A nanobody against a DUF4232 domain-containing protein

The nanobody covers a largely nonpolar surface of a DUF4232 domain-containing protein, where short strands meet loops and the two ends of the chain. Every structure and every effect on binding described here is a computed estimate, and none has been measured.

Target sequence: MEAALGHRAVVVKVTNCRSKAITVDGYPDVAVLNARRRTMHVTVTRGTSYMAIDPGPTRIRLDKGESAIAAISWSNTVEVAEDKASGTYLTVARSAGERPVVWPVDTDLGSTAKLTLTAWCLELPN

Starting nanobody: QVQLVETGGGLVQPGGSLRLSCTASGFTFRLFAMTWYRQAPGKQRELVAVISPTGGETNYTDSVRGRFTISRDNTKNMVYLQMNSLKPEDTAVYYCNVFSNTSWGQGTQVTVSS

Predicted structure:
Amino acid sequence: MEAALGHRAVVVKVTNCRSKAITVDGYPDVAVLNARRRTMHVTVTRGTSYMAIDPGPTRIRLDKGESAIAAISWSNTVEVAEDKASGTYLTVARSAGERPVVWPVDTDLGSTAKLTLTAWCLELPN
Amino acid sequence: QVQLVETGGGLVQPGGSLRLSCTASGFTFRLFAMTWYRQAPGKQRELVAVISPTGGETNYTDSVRGRFTISRDNTKNMVYLQMNSLKPEDTAVYYCNVFSNTSWGQGTQVTVSS
Repeated sequence: MEAALGHRAVVVKVTNCRSKAITVDGYPDVAVLNARRRTMHVTVTRGTSYMAIDPGPTRIRLDKGESAIAAISWSNTVEVAEDKASGTYLTVARSAGERPVVWPVDTDLGSTAKLTLTAWCLELPN
Repeated sequence: QVQLVETGGGLVQPGGSLRLSCTASGFTFRLFAMTWYRQAPGKQRELVAVISPTGGETNYTDSVRGRFTISRDNTKNMVYLQMNSLKPEDTAVYYCNVFSNTSWGQGTQVTVSS
């Protein structure tokens, strides 16, 4: 996870480790947790950010060993010091209603309290 | 798998120029911002420059602004760093990265020495 001069992002990845193909569609389901693992009030939007272009949702078939990726982006800009917020974890699920994975990610949201998501897209093999 | 290969480093005198290249593969290159970092001996890796996915926006750390130019060619999956007016303090191993990727290439050594 790297900062790009006030712009931050992380790439999330789902890999099909099973022999039966799975389908991934739409956007990851994401929330931010504080250090006490409580959900923070954060606006989650979809689309292109400074860090990544949203290709739009498509239905992606993953055979065994294949992966899809998406980007989660935010800004650490502080315009109002009293509104400065920082998260400690991200929760990420493949889609709403599925069990999320919790990742320790420092989400310095500054005063923006906003995340931007791109849709799942296929990770190209080398 | 994301792969990033840096080339173009070398030994130059102060005031000289170098052009670094980065070949990227394993992802849809045009969708993501790209960055250059550098790491001098005994120091933490620091951000040098960033370029937006289309190449329409760039930014630089203050110490290189006006001397370095980041660019990209989305048809060749390449990122470049043109380094002009090089100073001894620019000596470092330079790495490119796709933002938020934890995998790093071998980097390319830039040495500025009188």

Residues are numbered sequentially along each chain, without an antibody numbering scheme. In the starting model, the binder's first recognition loop, CDR1, forms backbone hydrogen bonds with target M51 and I53. CDR2 lies against target Y50 and the N-terminal loop, while CDR3 meets the strand carrying target A9 and V11. Each candidate makes substitutions in the binder and is compared with the current lead, initially the starting nanobody.

1. A33I enlarges a CDR1 residue that rests against target M51 and pairs with it backbone to backbone. Computationally, the candidate compares unfavorably with the current lead. The isoleucine keeps both interactions and reaches target Y50, but binder P53 loses contact with target A52, and binder E57 with target Y50. The branched side chain may nudge CDR2 out of place.

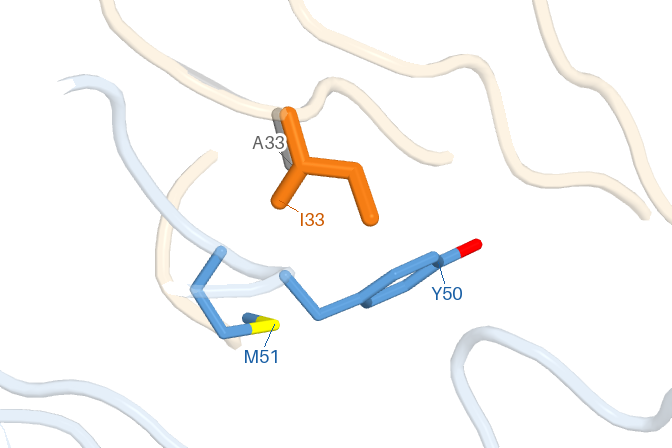
A33I beside target Y50 and M51, with the old side chain gray, the new one orange and target residues blue. Only one of the repeated predictions is pictured each time, with dashes for its possible hydrogen bonds; the text counts only contacts that most of the models share.

2. F27W and F32E in CDR1 are combined with T58S in CDR2. Binder F32 lies against target A52 and I69, whereas F27 only grazes target L124, and T58 target Y50. The variant is predicted to bind much less avidly than the current lead, and its placement is too uncertain to assign contacts. Burying a charge at position 32 is a plausible cause, although the three effects cannot be separated.

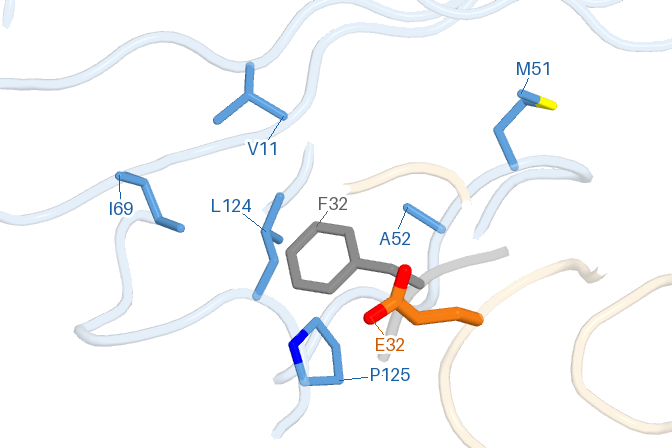
F32E with target V11, M51, A52 and I69.

3. G26E replaces a CDR1 glycine whose backbone hydrogen-bonds to target N126, while E57Y and N59F replace CDR2 residues touching target Y50 and L5, respectively. In the model, this looks like a worse binder than the current lead. No reliable pose emerges, so it is unclear whether the lost glycine, the added rings or both are responsible.

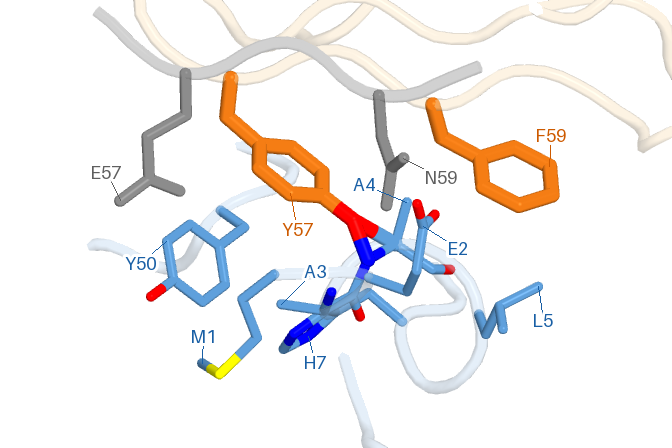
E57Y and N59F near target A4, L5 and Y50.

4. F32N exchanges the ring lying against target A52 and I69 for a small amide. The predicted binding compares very unfavorably with that of the current lead. Although the new contacts cannot be trusted, this single substitution suggests that the nonpolar patch needs a hydrophobic partner of adequate size.

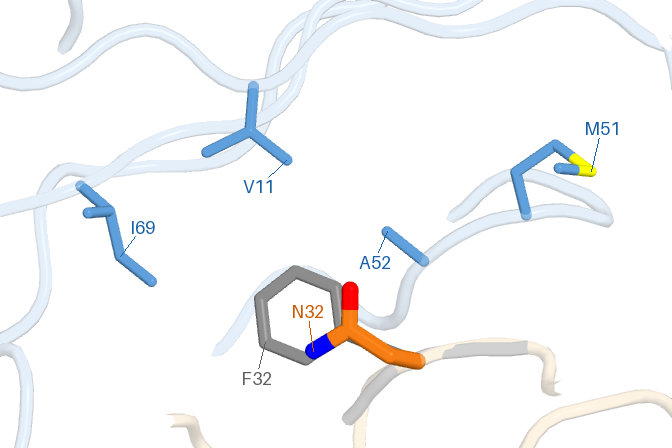
F32N with target V11, M51, A52 and I69.

5. L31V, T58I and S100G alter all three loops. Binder L31 pairs with the backbone of target I53 and leans on I53 and P55, binder T58 brushes target Y50, and binder S100 hydrogen-bonds to the backbone of target A9. The candidate is expected to bind far less avidly than the current lead. It has no dependable pose, and either the shorter side chain at 31 or the missing hydroxyl at 100 could contribute.

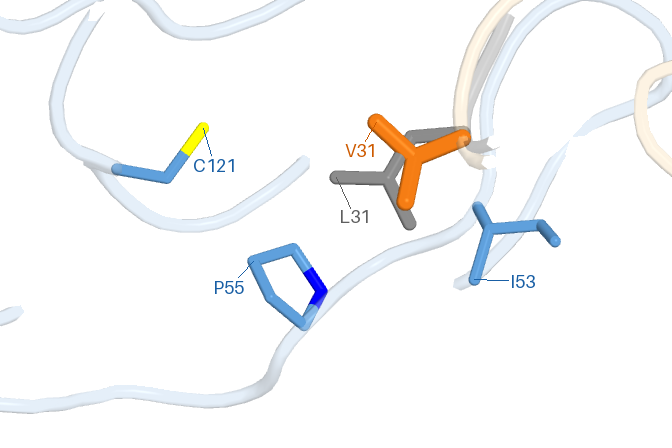
L31V, one of three substitutions, near target I53, P55 and C121.

6. L31V alone shortens the leucine that lies against target I53 and P55. By prediction, it looks like a much worse binder than the current lead, again with an uncertain pose. This substitution is therefore enough to produce a loss like that of candidate 5. Valine branches next to the backbone, so it may both fall short of the target and disturb the backbone pairing.

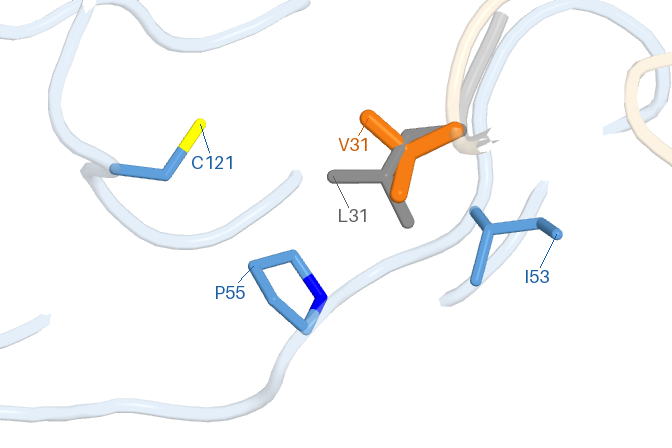
L31V near target I53, P55 and C121.

7. L31Q, F32R and N59W replace the binder residues touching target I53 and P55, A52 and I69, and L5, respectively. Computationally, the candidate falls far behind the current lead and cannot be placed with confidence. Two polar side chains in the hydrophobic part of CDR1 are a likely burden, though the tryptophan may also matter.

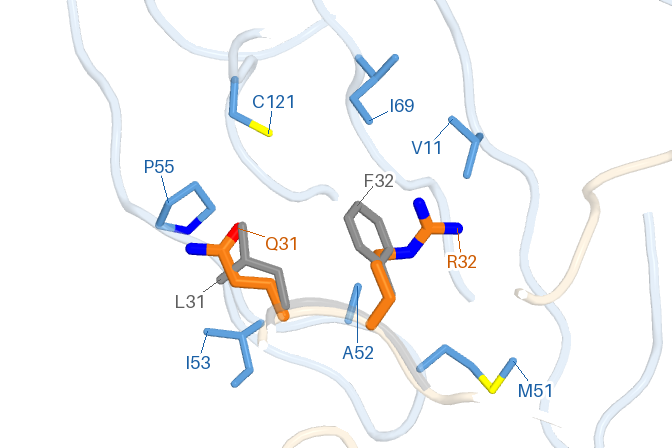
L31Q and F32R with target A52, I53, P55 and I69.

8. F27Y adds a hydroxyl to the CDR1 ring that skims target L124. The variant is predicted to bind about as well as the current lead and is not retained. Tyrosine makes the same marginal contact, suggesting that neither ring contributes much.

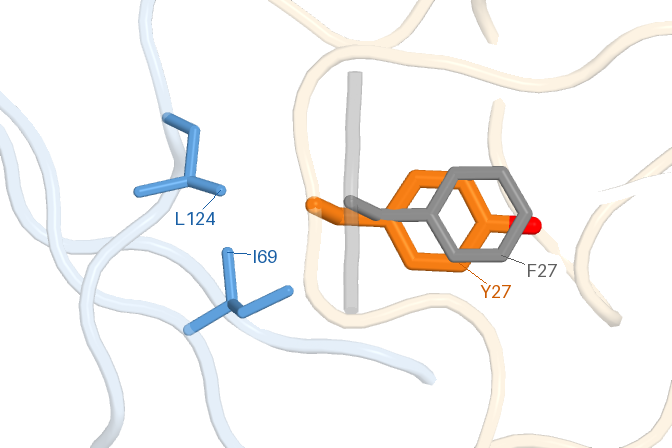
F27Y near target I69 and L124.

9. A33P, E57Q and S100G change the binder residues that pair with target M51, touch target Y50 and hydrogen-bond to target A9, respectively. The modelled variant looks like a far worse binder than the current lead. Its pose is unreliable and no substitution is isolated, but proline has no backbone NH and could break the pairing with target M51.

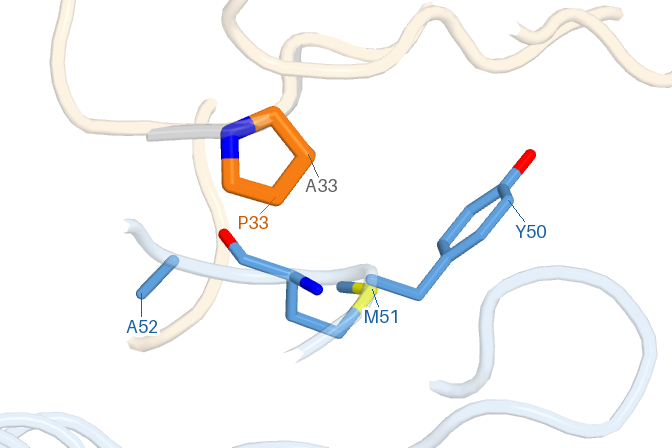
A33P beside target Y50, M51 and A52.

10. F27Q puts a flexible amide in place of the ring that skims target L124. Computationally, it compares favorably with the current lead and takes its place. The glutamine settles against target L124, while binder P53 gains contact with target M51 and binder S100 with target V11. Binder Q3 leaves target N126, and binder L31 leaves target P55. The slimmer side chain may let the whole nanobody seat itself a little differently.

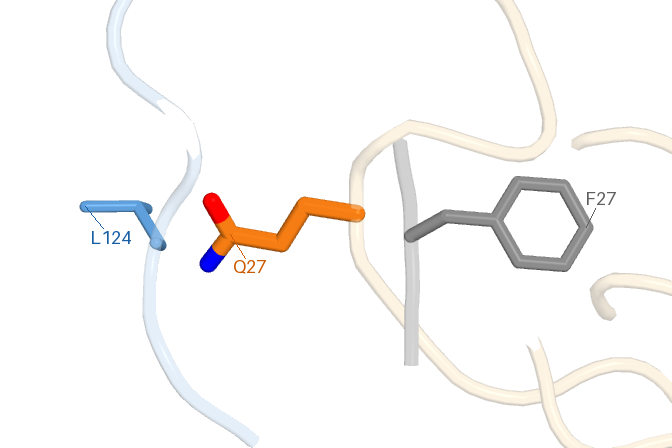
F27Q beside target L124.

11. P53A, made on the F27Q background, replaces a CDR2 proline touching target M51, A52 and I53. The variant is predicted to bind more avidly and becomes the current lead. Alanine keeps the contacts with target A52 and I53 and forms a backbone hydrogen bond with target Y50, probably using the NH that proline lacks. Binder S52 takes over from binder V50 against target Y50, and binder T54 reaches target I53.

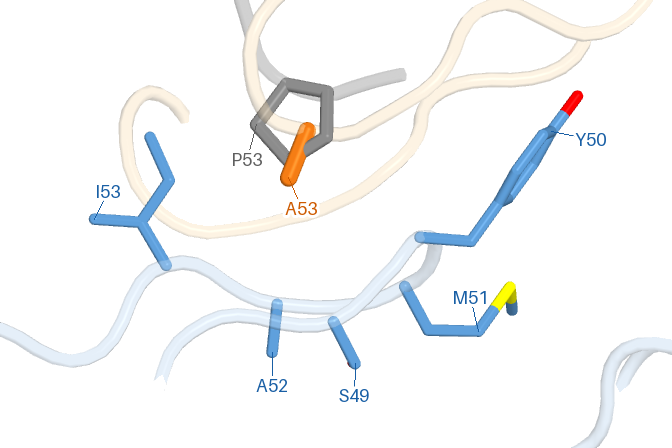
P53A along target S49, Y50, M51, A52 and I53.

12. S52D introduces a charge at the CDR2 serine beside target Y50. In the model, it looks like a worse binder than the current lead. Aspartate still touches the tyrosine, and binder V50 regains contact with it, so the contacts do not explain the loss. Partly burying a carboxylate may be the cost.

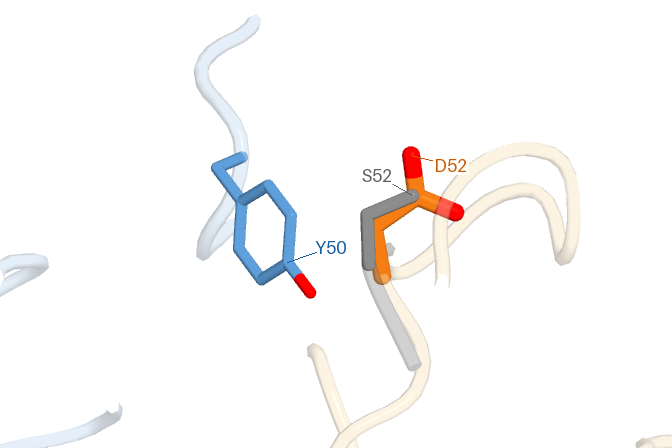
S52D beside target Y50.

13. S100N enlarges the CDR3 serine, which now rests against target V11. Its computed binding is comparable to that of the current lead, which stays unchanged. Asparagine keeps the contact, and binder Q1 gains a backbone hydrogen bond to target N126 without evident benefit.

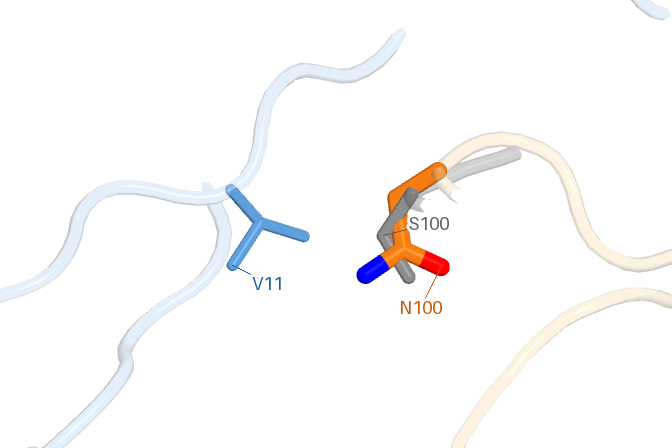
S100N beside target V11.

14. F99Y adds a hydroxyl to the CDR3 ring nestled among target A9, V10, V11 and M51. The variant is expected to bind less avidly than the current lead. Tyrosine keeps target A9 and M51, reaches M1 and A3, and hydrogen-bonds to the A9 backbone, but it loses V10 and V11. The new bond apparently does not repay the lost nonpolar packing.

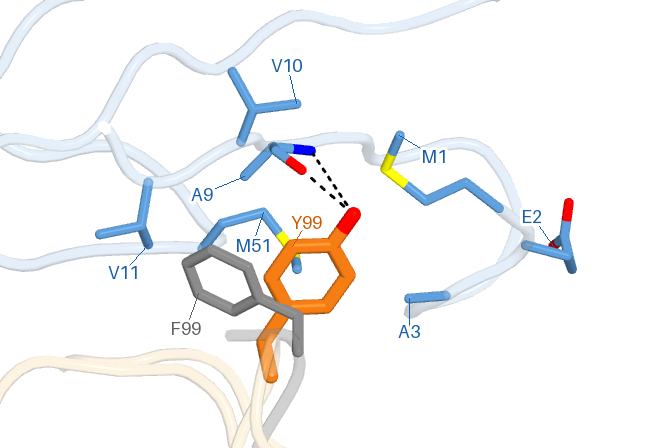
F99Y among target M1, A3, A9, V10, V11 and M51.

15. F32W enlarges the CDR1 ring, which in the current lead touches target V11 and A52. By prediction, it looks like a worse binder. Tryptophan keeps both contacts and adds target I69 and A71, so lost contacts cannot account for the result. The larger ring may crowd a site that phenylalanine already fills.

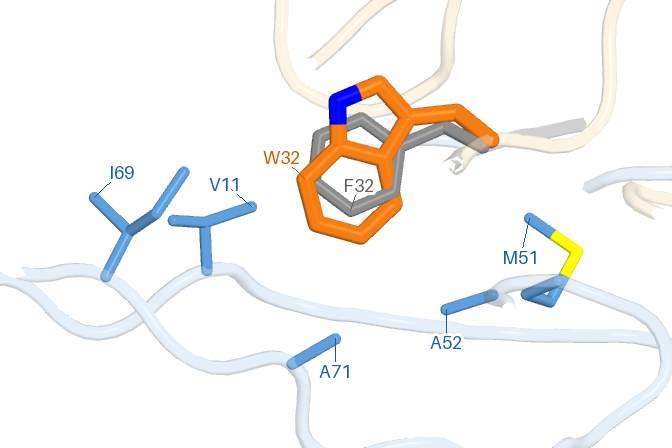
F32W among target V11, A52, I69 and A71.

16. S100W places a large aromatic group where the CDR3 serine meets target V11. Computationally, the candidate binds comparably to the current lead and is set aside. Tryptophan gains no further partner, which suggests that its extra bulk lies mostly outside the interface.

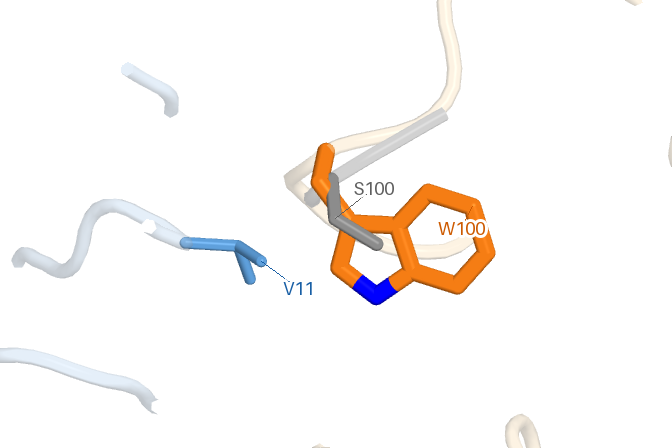
S100W beside target V11.

17. E57Q removes the charge from the CDR2 residue lying against target Y50. The variant is predicted to bind about as well as the current lead and is not kept. Glutamine makes the same contact, so the charge seems unimportant, and this substitution is an unlikely cause of the loss in candidate 9.

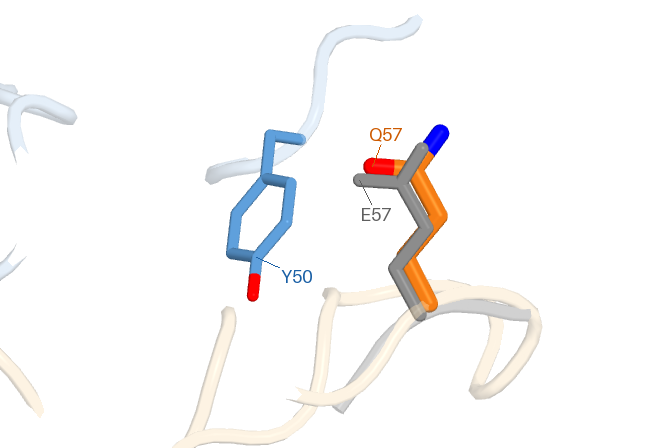
E57Q beside target Y50.

18. L31M, V50A and S100N are made together. Binder L31 touches target I53 and pairs with its backbone, binder V50 touches target A4, and binder S100 touches target V11. The modelled variant looks like a better binder than the current lead and replaces it. Methionine preserves the backbone pairing but turns its side chain toward target I69 and C121. Binder A50 makes a backbone hydrogen bond to target Y50, and binder N100 stays on target V11. Elsewhere, binder Q27 hydrogen-bonds to the backbone of target L124, while binder A33 touches target Y50 and binder N59 hydrogen-bonds to it. Since S100N alone makes little difference, methionine's reach or the room left by alanine probably helps, but neither is tested separately.

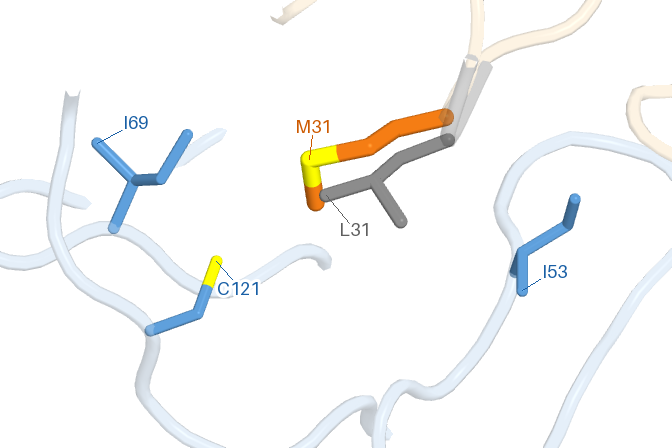
L31M, one of three substitutions, among target I53, I69 and C121.

Candidate 18 is the best design overall. It carries F27Q, L31M, V50A, P53A and S100N, has a confidently modelled interface, and is predicted to bind far better than the starting nanobody.

Final nanobody: QVQLVETGGGLVQPGGSLRLSCTASGQTFRMFAMTWYRQAPGKQRELVAAISATGGETNYTDSVRGRFTISRDNTKNMVYLQMNSLKPEDTAVYYCNVFNNTSWGQGTQVTVSS

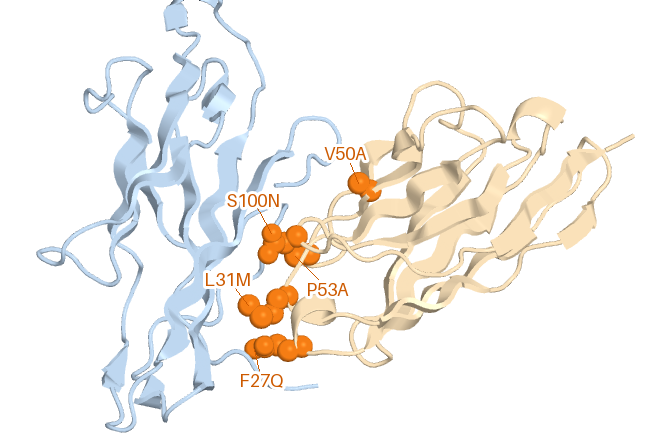
The final complex, with the target pale blue, the binder pale orange and side chains that differ from the start shown as orange spheres.

For this target, the predictions favor backbone pairing along the Y50 to I53 loop, supplied by binder positions 31, 33 and 53. Alanine suits 33 and 53, where proline cannot offer a backbone NH, and isoleucine at 33 is disfavored. Around target Y50, the favored arrangement is small and uncharged at binder 50 and 52, with binder N59 providing a hydrogen bond, although only position 52 is tested alone.

The nonpolar surface calls for phenylalanine at binder 32, against target V11 and A52, and at binder 99, against target A9 to V11 and M51. The predictions argue against polar residues or tryptophan at 32 and tyrosine at 99, even when these add contacts. Binder 31 appears to need a long hydrophobic side chain such as leucine or methionine, and valine should be avoided. At the rim, glutamine at binder 27 is favored over phenylalanine or tyrosine, and in the final model it hydrogen-bonds to the backbone of target L122 and L124. Binder 57 accepts glutamate or glutamine, and binder 100 accepts serine, asparagine or tryptophan, with little predicted effect on binding.